Student: Which surface does this nanobody cover on its target, the CinA C-terminal domain-containing protein from Bacteroidota?

The target sequence is: MKNYEHIGYCRNDWEKIAAIMIKRKETIAVAESVTAGLLQFCLSLTTNASKFFQGGITAFNLGQKARHLLVEPIQAETDNCVSEFTAAAMALEVCRMFSSQWGIGVTGYASPVPESRNAIFCYYAIVKNQCLIKKGKISFGKKIKDLLPQQYYTEAICTQLLRILHK

The starting nanobody is: QVQLVETGGGLVQPGGSLRLSCTASGFTLRNRILTWYRQAPGKQRELVAVIFGDDDETNYTDSVRGRFTISRDNTKNMVYLQMNSLKPEDTAVYYCNVLRGGSWGQGTQVTVSS

Co-folded model of the target and the binder:
């Protein structure tokens, strides 16, 4: 199998996630914005991915988040869809959409923009069976070399998910 | 099947306080994302407060920040909204809900007037 560590993919950790979920007979779906499908891609690379990965969606603006993930537009507009609440809403809805026990929602910034005061960060939420298991913020800075923000976020989320599954 | 029943509303003078309660049945509130919404006459239902399931972090709409407090009691399967320094513009039907959790209940009326 190819090693994708040079692009921020920690194959060993994703394979452990897959093995744990397959053993538990649990499934996962992901709702992405800023990570642009990279979470879905990483999940798809795992051994026997079709036994636990149900799918995902990338929704890249408020209208598409409202349309497909049922994000409430008025609340989400106040922070440009970048909040723990919106990430959690995305995670919960993607579970319903794909009939999975686990869901991940990610929303944030991959480049400096006025709305973030030029900061680069995302919020994520990990849910199981309609319960919020973990939410957080992942900040990206210039010290992180050779990775795009999307890669960094995806790696950090992998680490958090694996930590949760080991508990 | 999510069922949530709101109580504790009533008529109160400006500057007064009320404590709303919400009782859940058919499921546990533990680790769920719990919300209070309100709907004033002729307006859309708006988010007022949220308490997150993982760490009990709270957040509020700007108009109630510092005056309202959301909390939960997982052992009683209840969520609360303590409302202090009430203003006439807080007059609304208040609803609790679980984010993506189900149908809205009937709510509880809060009326702030002299």
């Amino acid at each position: 199998m190819k090693n994708y560590e040079h692009i921020g993919y920690c194959r060993n950790d994703w394979e452990k996630i897959a093995a744990i979920m397959i053993k538990r007979k649990e499934t996962i779906a992901v709702a992405e914005s800023v990570t642009a499908g990279l979470l879905q891609f990483c999940l798809s690379l795992t051994t026997n991915a079709s036994k636990f990965f149900q799918g995902g969606i990338t929704a890249f603006n408020l209208g598409q988040k409202a349309r497909h993930l049922l994000v409430e537009p008025i609340q989400a507009e106040t922070d440009n869809c970048v909040s723990e609440f919106t990430a959690a809403a995305m995670a919960l809805e993607v579970c319903r959409m794909f009939s999975s026990q686990w869901g991940i929602g990610v929303t944030g910034y991959a480049s400096p923009v006025p709305e973030s005061r030029n900061a680069i960060f995302c919020y994520y939420a990990i849910v199981k069976n309609q319960c919020l298991i973990k939410k957080g913020k992942i900040s990206f800075g210039k010290k992180i070399k050779d990775l795009l923000p999307q890669q960094y976020y995806t790696e950090a989320i992998c680490t958090q998910l694996l930590r949760i599954l080991h508990k | 099947q999510v069922q949530l029943v709101e109580t504790g509303g009533g008529l109160v003078q400006p500057g007064g306080s009320l404590r709303l309660s919400c009782t859940a049945s058919g499921f546990t509130l533990r680790n769920r994302i719990l919300t209070w919404y309100r709907q004033a006459p002729g307006k859309q239902r708006e988010l007022v407060a949220v308490i997150f399931g993982d760490d009990d972090e709270t957040n509020y709409t700007d108009s109630v920040r510092g005056r309202f407090t959301i909390s939960r009691d997982n052992t009683k399967n209840m969520v609360y909204l303590q409302m202090n320094s009430l203003k006439p513009e807080d007059t609304a039907v208040y609803y609790c809900n679980v984010l993506r959790g189900g149908s809205w209940g009937q709510g509880t009326q809060v009326t702030v007037s002299s």

Tutor: It covers a helical patch, including target E84, F85, A88, A89 and L92, and a neighbouring strand from C131 to K135. Numbering runs sequentially along each chain, without an antibody scheme. All the structures and binding changes here are computed predictions, not experimental observations.

Student: What happens with F52I, in the binder's CDR2?

Tutor: Predicted affinity decreases sharply. Binder F52 lies against target E84, F85, L132 and K135, bridging helix and strand. With isoleucine, no reliable binding arrangement emerges. The smaller, branched side chain probably cannot span that surface, and F52 stays.

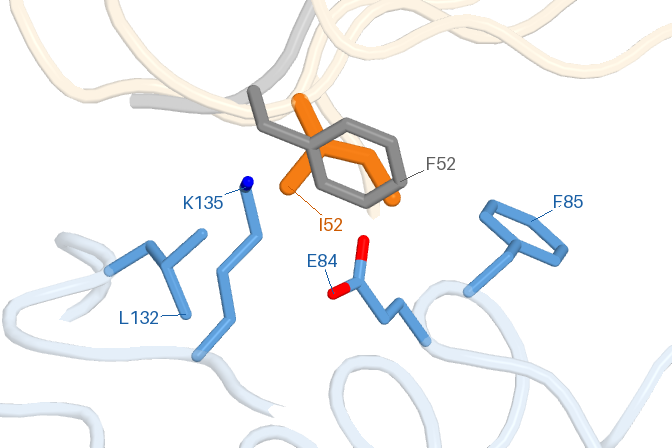
F52I beside target E84, F85, L132 and K135, with the old side chain gray, the new one orange and target residues blue. Here and below, any dashes link polar atoms that lie close in one sampled model; some don't hold up in repeat predictions, and the text doesn't count them.

Student: And R100G, in CDR3?

Tutor: Predicted affinity increases. The arginine hydrogen-bonds to the backbone of target L69 and L70 and forms a salt bridge with E93, whereas glycine only grazes target L92 and Q130. Binder R32, however, gains a hydrogen bond to the target's Q130 backbone. Perhaps accommodating the long arginine costs more than its contacts repay. R100G enters the working design.

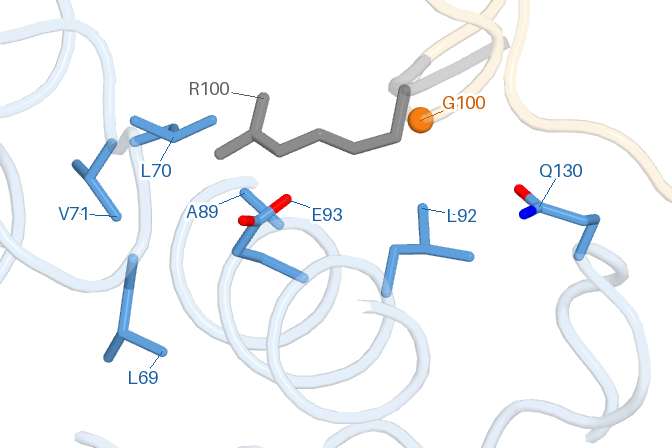
R100G with target L69, L70, L92, E93 and Q130.

Student: What about N31R and R32Y together, in CDR1?

Tutor: There is a large decrease in predicted affinity. Binder residue 31 keeps its contact with target C131 and its backbone pairing with L132. Y32 still rests on target Q130 and C131, but lacks arginine's hydrogen bond to the Q130 backbone. That loss may matter, though this step alone cannot separate the mutations. Neither is kept.

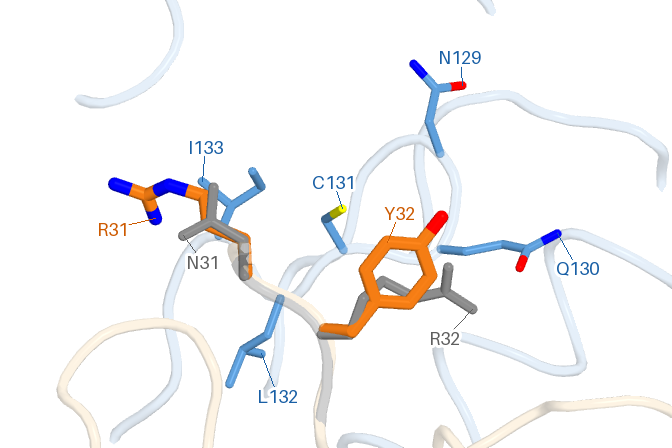
N31R and R32Y along target Q130, C131 and L132.

Student: How does V50P, in CDR2, fare?

Tutor: Predicted affinity decreases steeply, so valine stays. Proline still touches target F85, but binder D54 loses its packing against target L132 and K135 and its hydrogen bond to the K135 backbone. A new hydrogen bond from binder R32 to target Q130 evidently does not compensate. Proline, which restricts the backbone and lacks an amide hydrogen, may distort the strand leading to D54.

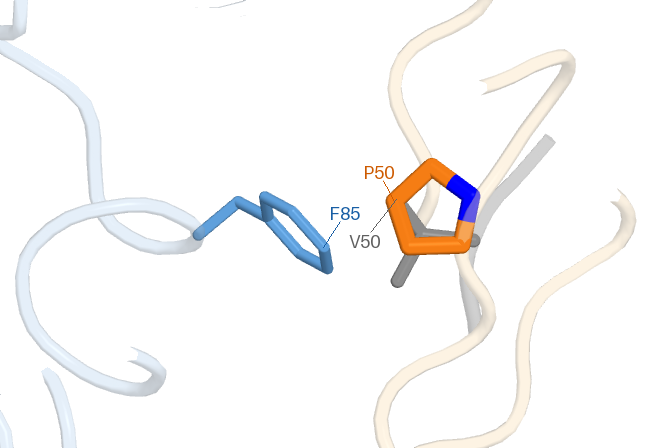
V50P next to target F85.

Student: What does L99I do in CDR3?

Tutor: It greatly decreases predicted affinity and is dropped. Leucine nestles among target F85, A88, A89 and L92, while the isoleucine variant cannot be placed with confidence. Both side chains are hydrophobic and equal in size, so the likely issue is shape: isoleucine branches closer to the backbone.

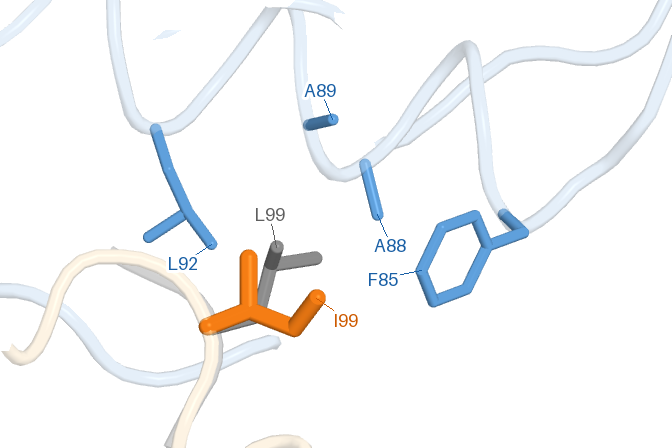
L99I among target F85, A88, A89 and L92.

Student: And N31R by itself?

Tutor: Predicted affinity increases, and N31R joins R100G in the working design. Arginine preserves the contact with target C131 and the backbone pairing with L132, and adds another hydrogen bond to the L132 backbone, which may help. This points to R32Y as the harmful mutation in the earlier pair.

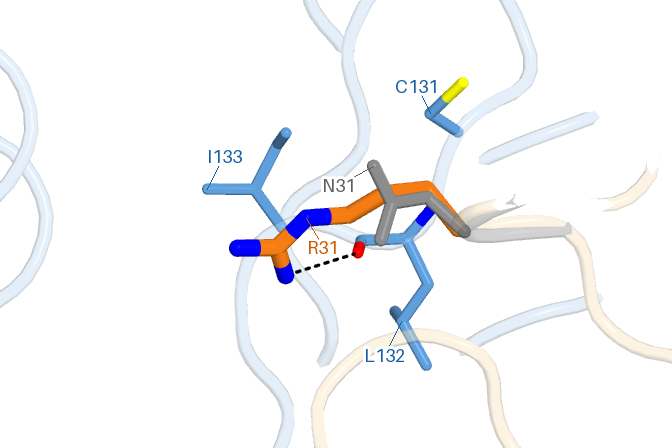
N31R beside target C131, L132 and I133.

Student: What comes of L29I in CDR1 with E57K in CDR2?

Tutor: Together they increase predicted affinity. Binder residue 29 has no consistent target contact in either form. Binder E57 forms a salt bridge with target K135 but sits near the negatively charged E84. Lysine instead pairs with E84 while still lying against K135. Binder I33 also gains contact with target F85. Turning repulsion into attraction is the likelier explanation, although neither mutation is tested alone. Both are carried forward.

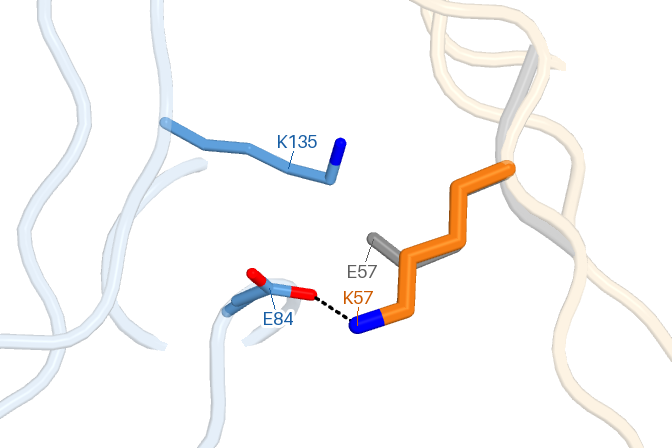
E57K with target E84 and K135.

Student: Suppose CDR1 takes R31I and I33F?

Tutor: Predicted affinity decreases markedly, and the nanobody sits differently. In the working design, R31 holds the target strand and I33 touches target F85 and L132. In the variant, I31 has no stable contact, and F33 lies against target A66 and L70 through P73. The ring may be too bulky for its original site, but either mutation could drive the shift. Both are discarded.

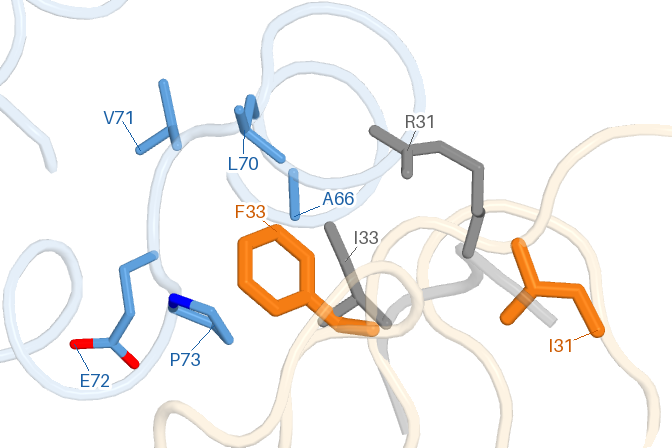
R31I and I33F, with the old binder laid onto the new pose, near target A66, L70, V71, E72 and P73.

Student: What about G53F, in CDR2?

Tutor: A large decrease in predicted affinity follows. Glycine only brushes target L132, and with phenylalanine there is no dependable model of the complex. The loop may lack room for a ring, or may need glycine's backbone freedom. G53 stays.

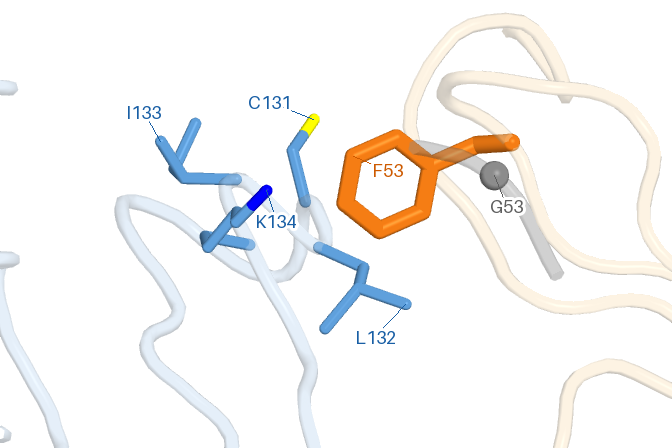
G53F laid onto the earlier design's pose, beside target C131, L132, I133 and K134.

Student: How does R31L compare with the working design?

Tutor: Predicted affinity is essentially unchanged. Leucine retains the contact with target C131 and the backbone pairing with L132. Arginine's extra hydrogen bonds to the target L132 and I133 backbone disappear, and binder D54 loses its contact with target K134 and its bond to the K135 backbone. Those extra bonds thus seem dispensable, and may not be why arginine improves on asparagine. The working design keeps R31.

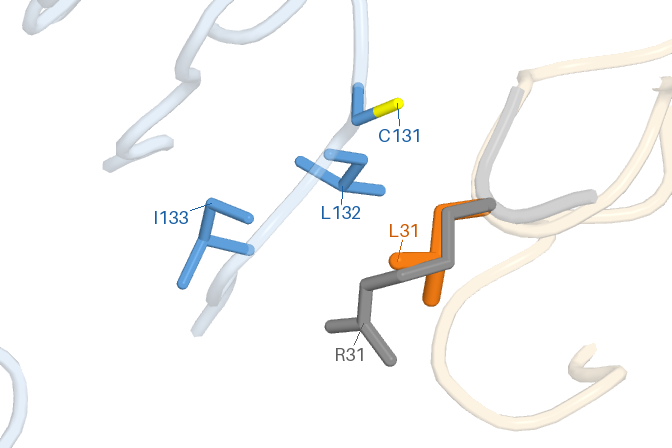
R31L against target C131, L132 and I133.

Student: And D55G, in CDR2?

Tutor: Predicted affinity decreases strongly. Aspartate forms a salt bridge with target K135, and the glycine variant has no trustworthy placement. Losing the charge pair, loosening the loop, or both could be responsible. D55 is retained.

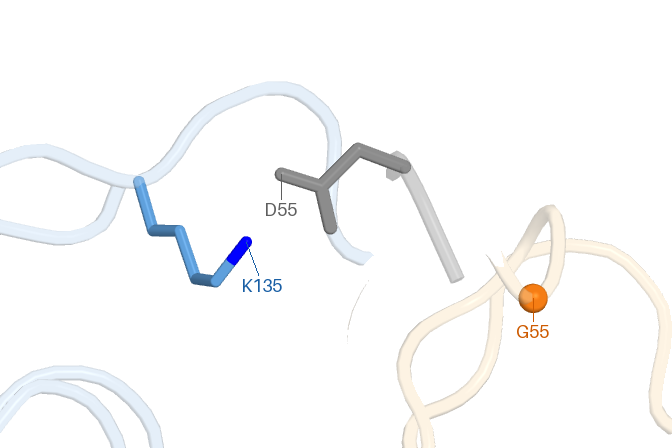
D55G laid onto the earlier design's pose, near target K135.

Student: What if V50G and G53D are combined in that region?

Tutor: Predicted affinity decreases, so neither is adopted. G50 hardly reaches target F85, which valine packs against, and D53 gives up glycine's light touch on target L132. Like charges now approach each other: binder D55 with target E84, and binder K57 with target K135. Binder R32 also lets go of target Q130, while binder L47 picks up target E72. This suggests a shifted interface, which cannot be assigned to one mutation.

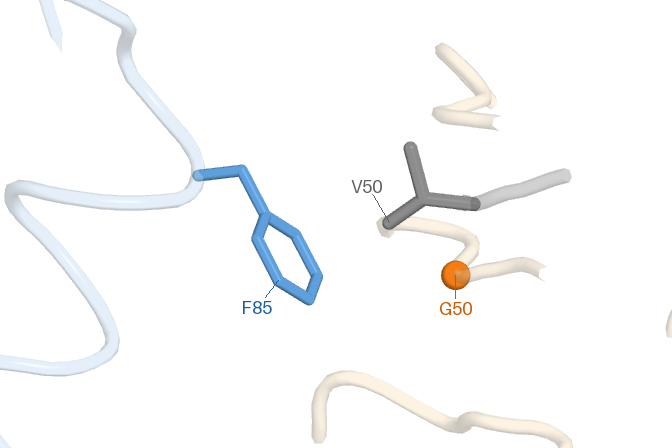
V50G beside target F85.

Student: What is the result of T35S in CDR1 plus L99Y in CDR3?

Tutor: The pair decreases predicted affinity substantially. Serine loses threonine's contact with target F85, as does binder framework residue L47. Tyrosine still meets target F85, A89 and L92 but misses A88, and binder K57 gains packing against target E84. Poorer coverage of F85 is a plausible cause, with each mutation's share unknown. T35 and L99 stay.

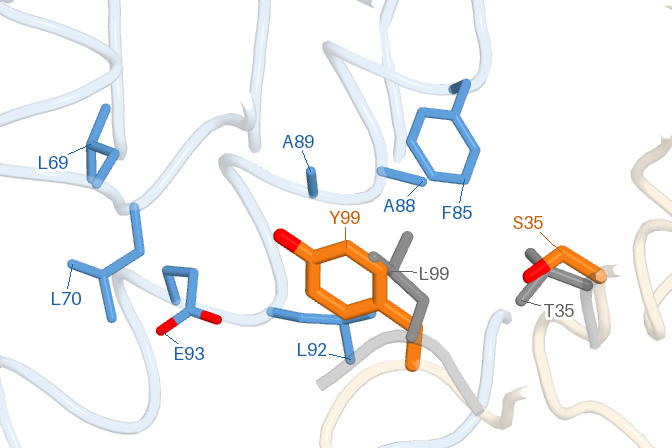
T35S and L99Y with target F85, A88, A89 and L92.

Student: How about K57F, in CDR2?

Tutor: Predicted affinity decreases sharply, and lysine remains. It pairs with target E84 and lies along K135, whereas the phenylalanine variant's position on the target is uncertain. An uncharged ring cannot supply that salt bridge and probably suits this charged spot poorly.

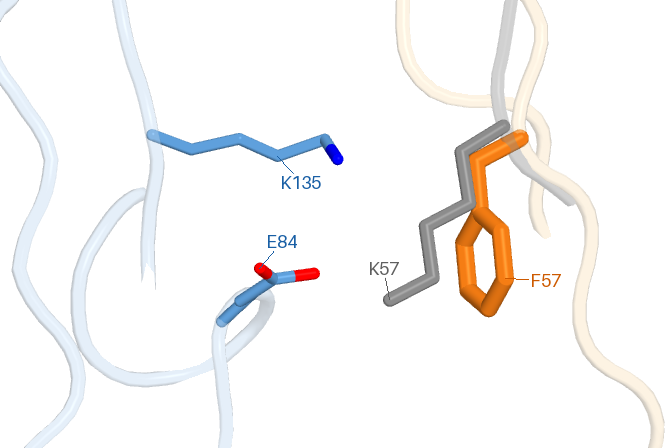
K57F near target E84 and K135.

Student: What does L99I do in the current working design?

Tutor: Again, predicted affinity decreases by a wide margin. This time the complex can be modelled: isoleucine touches target F85 and L92 but loses leucine's contacts with A88 and A89. Binder D54 also slips off target K134. This supports the idea that leucine's shape reaches the small alanines between the larger side chains.

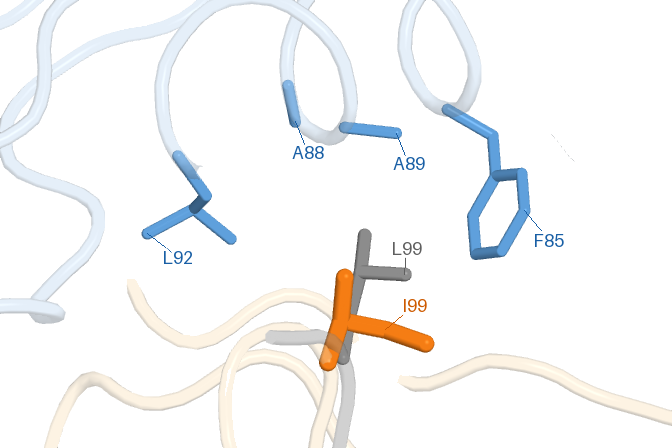
L99I facing target F85, A88, A89 and L92.

Student: And R31N in CDR1 with G100I in CDR3?

Tutor: That step brings a large decrease in predicted affinity and is set aside. In the working design, R31 bonds to the target L132 and I133 backbone, and G100 just skims target L92. The variant gives no convincing complex to compare. R31N undoes an earlier gain, and isoleucine may crowd or stiffen CDR3, but their effects are not separated.

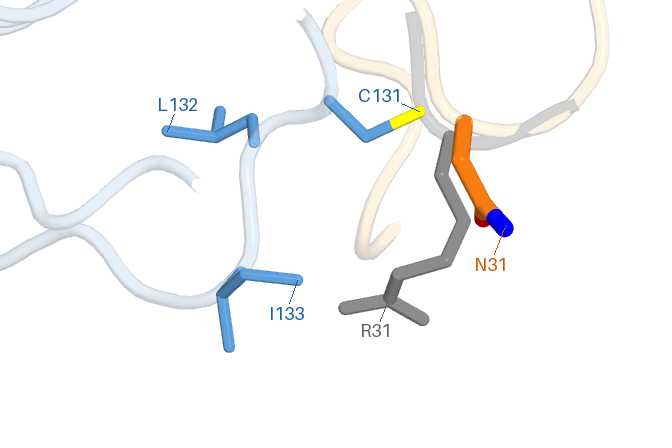
R31N alongside target C131, L132 and I133.

Student: What happens with F52L and K57S, both in CDR2?

Tutor: Predicted affinity decreases greatly, and neither is kept. The pair removes the ring spanning target E84, F85, L132 and K135, along with the salt bridge to E84. No reliable binding arrangement remains. Either loss could contribute, given the earlier single mutations at these positions.

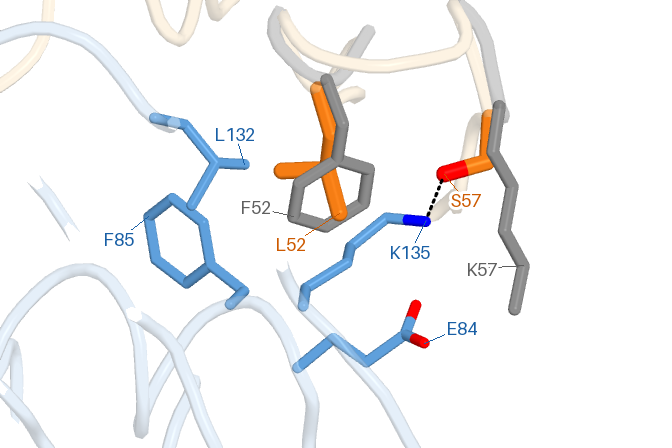
F52L and K57S with target E84, F85, L132 and K135.

Student: Which design comes out best overall?

Tutor: The one carrying L29I, N31R, E57K and R100G. Its predicted affinity is far above the starting nanobody's, and its interface is modelled with confidence.

Its sequence is: QVQLVETGGGLVQPGGSLRLSCTASGFTIRRRILTWYRQAPGKQRELVAVIFGDDDKTNYTDSVRGRFTISRDNTKNMVYLQMNSLKPEDTAVYYCNVLGGGSWGQGTQVTVSS

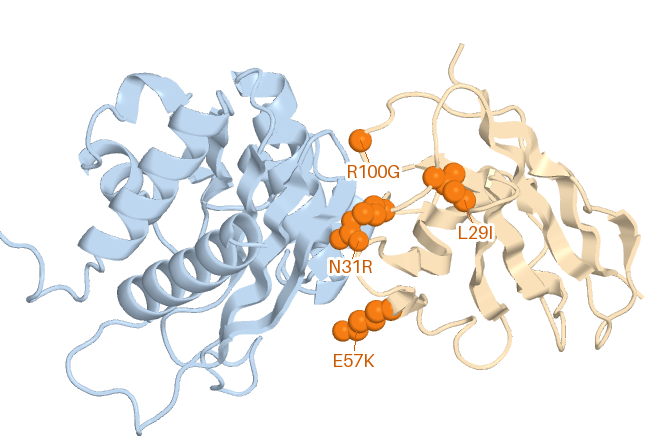
The whole final complex, with the target pale blue, the binder pale orange and side chains that differ from the start as orange spheres.

Student: So what does this target want from a binder?

Tutor: The predictions favor close, largely hydrophobic packing around target F85, supplied by binder I33, T35, L47, V50, F52 and L99. Shape appears to matter: an aromatic ring at 52 bridges helix and strand, and leucine at 99 reaches target A88 and A89.

Along the target strand, they favor backbone pairing from binder position 31, where arginine and leucine do about equally well, with binder R32 bonding to nearby target Q130. They also favor matched charges, with binder D54 and D55 facing target K135, and binder K57 facing target E84.

Glycine is the preferred residue among those tried at binder positions 53 and 100. The changes to avoid, on these predictions, are proline at 50, isoleucine at 52 or 99, glycine at 55, and aromatic replacements at 32, 53 or 57.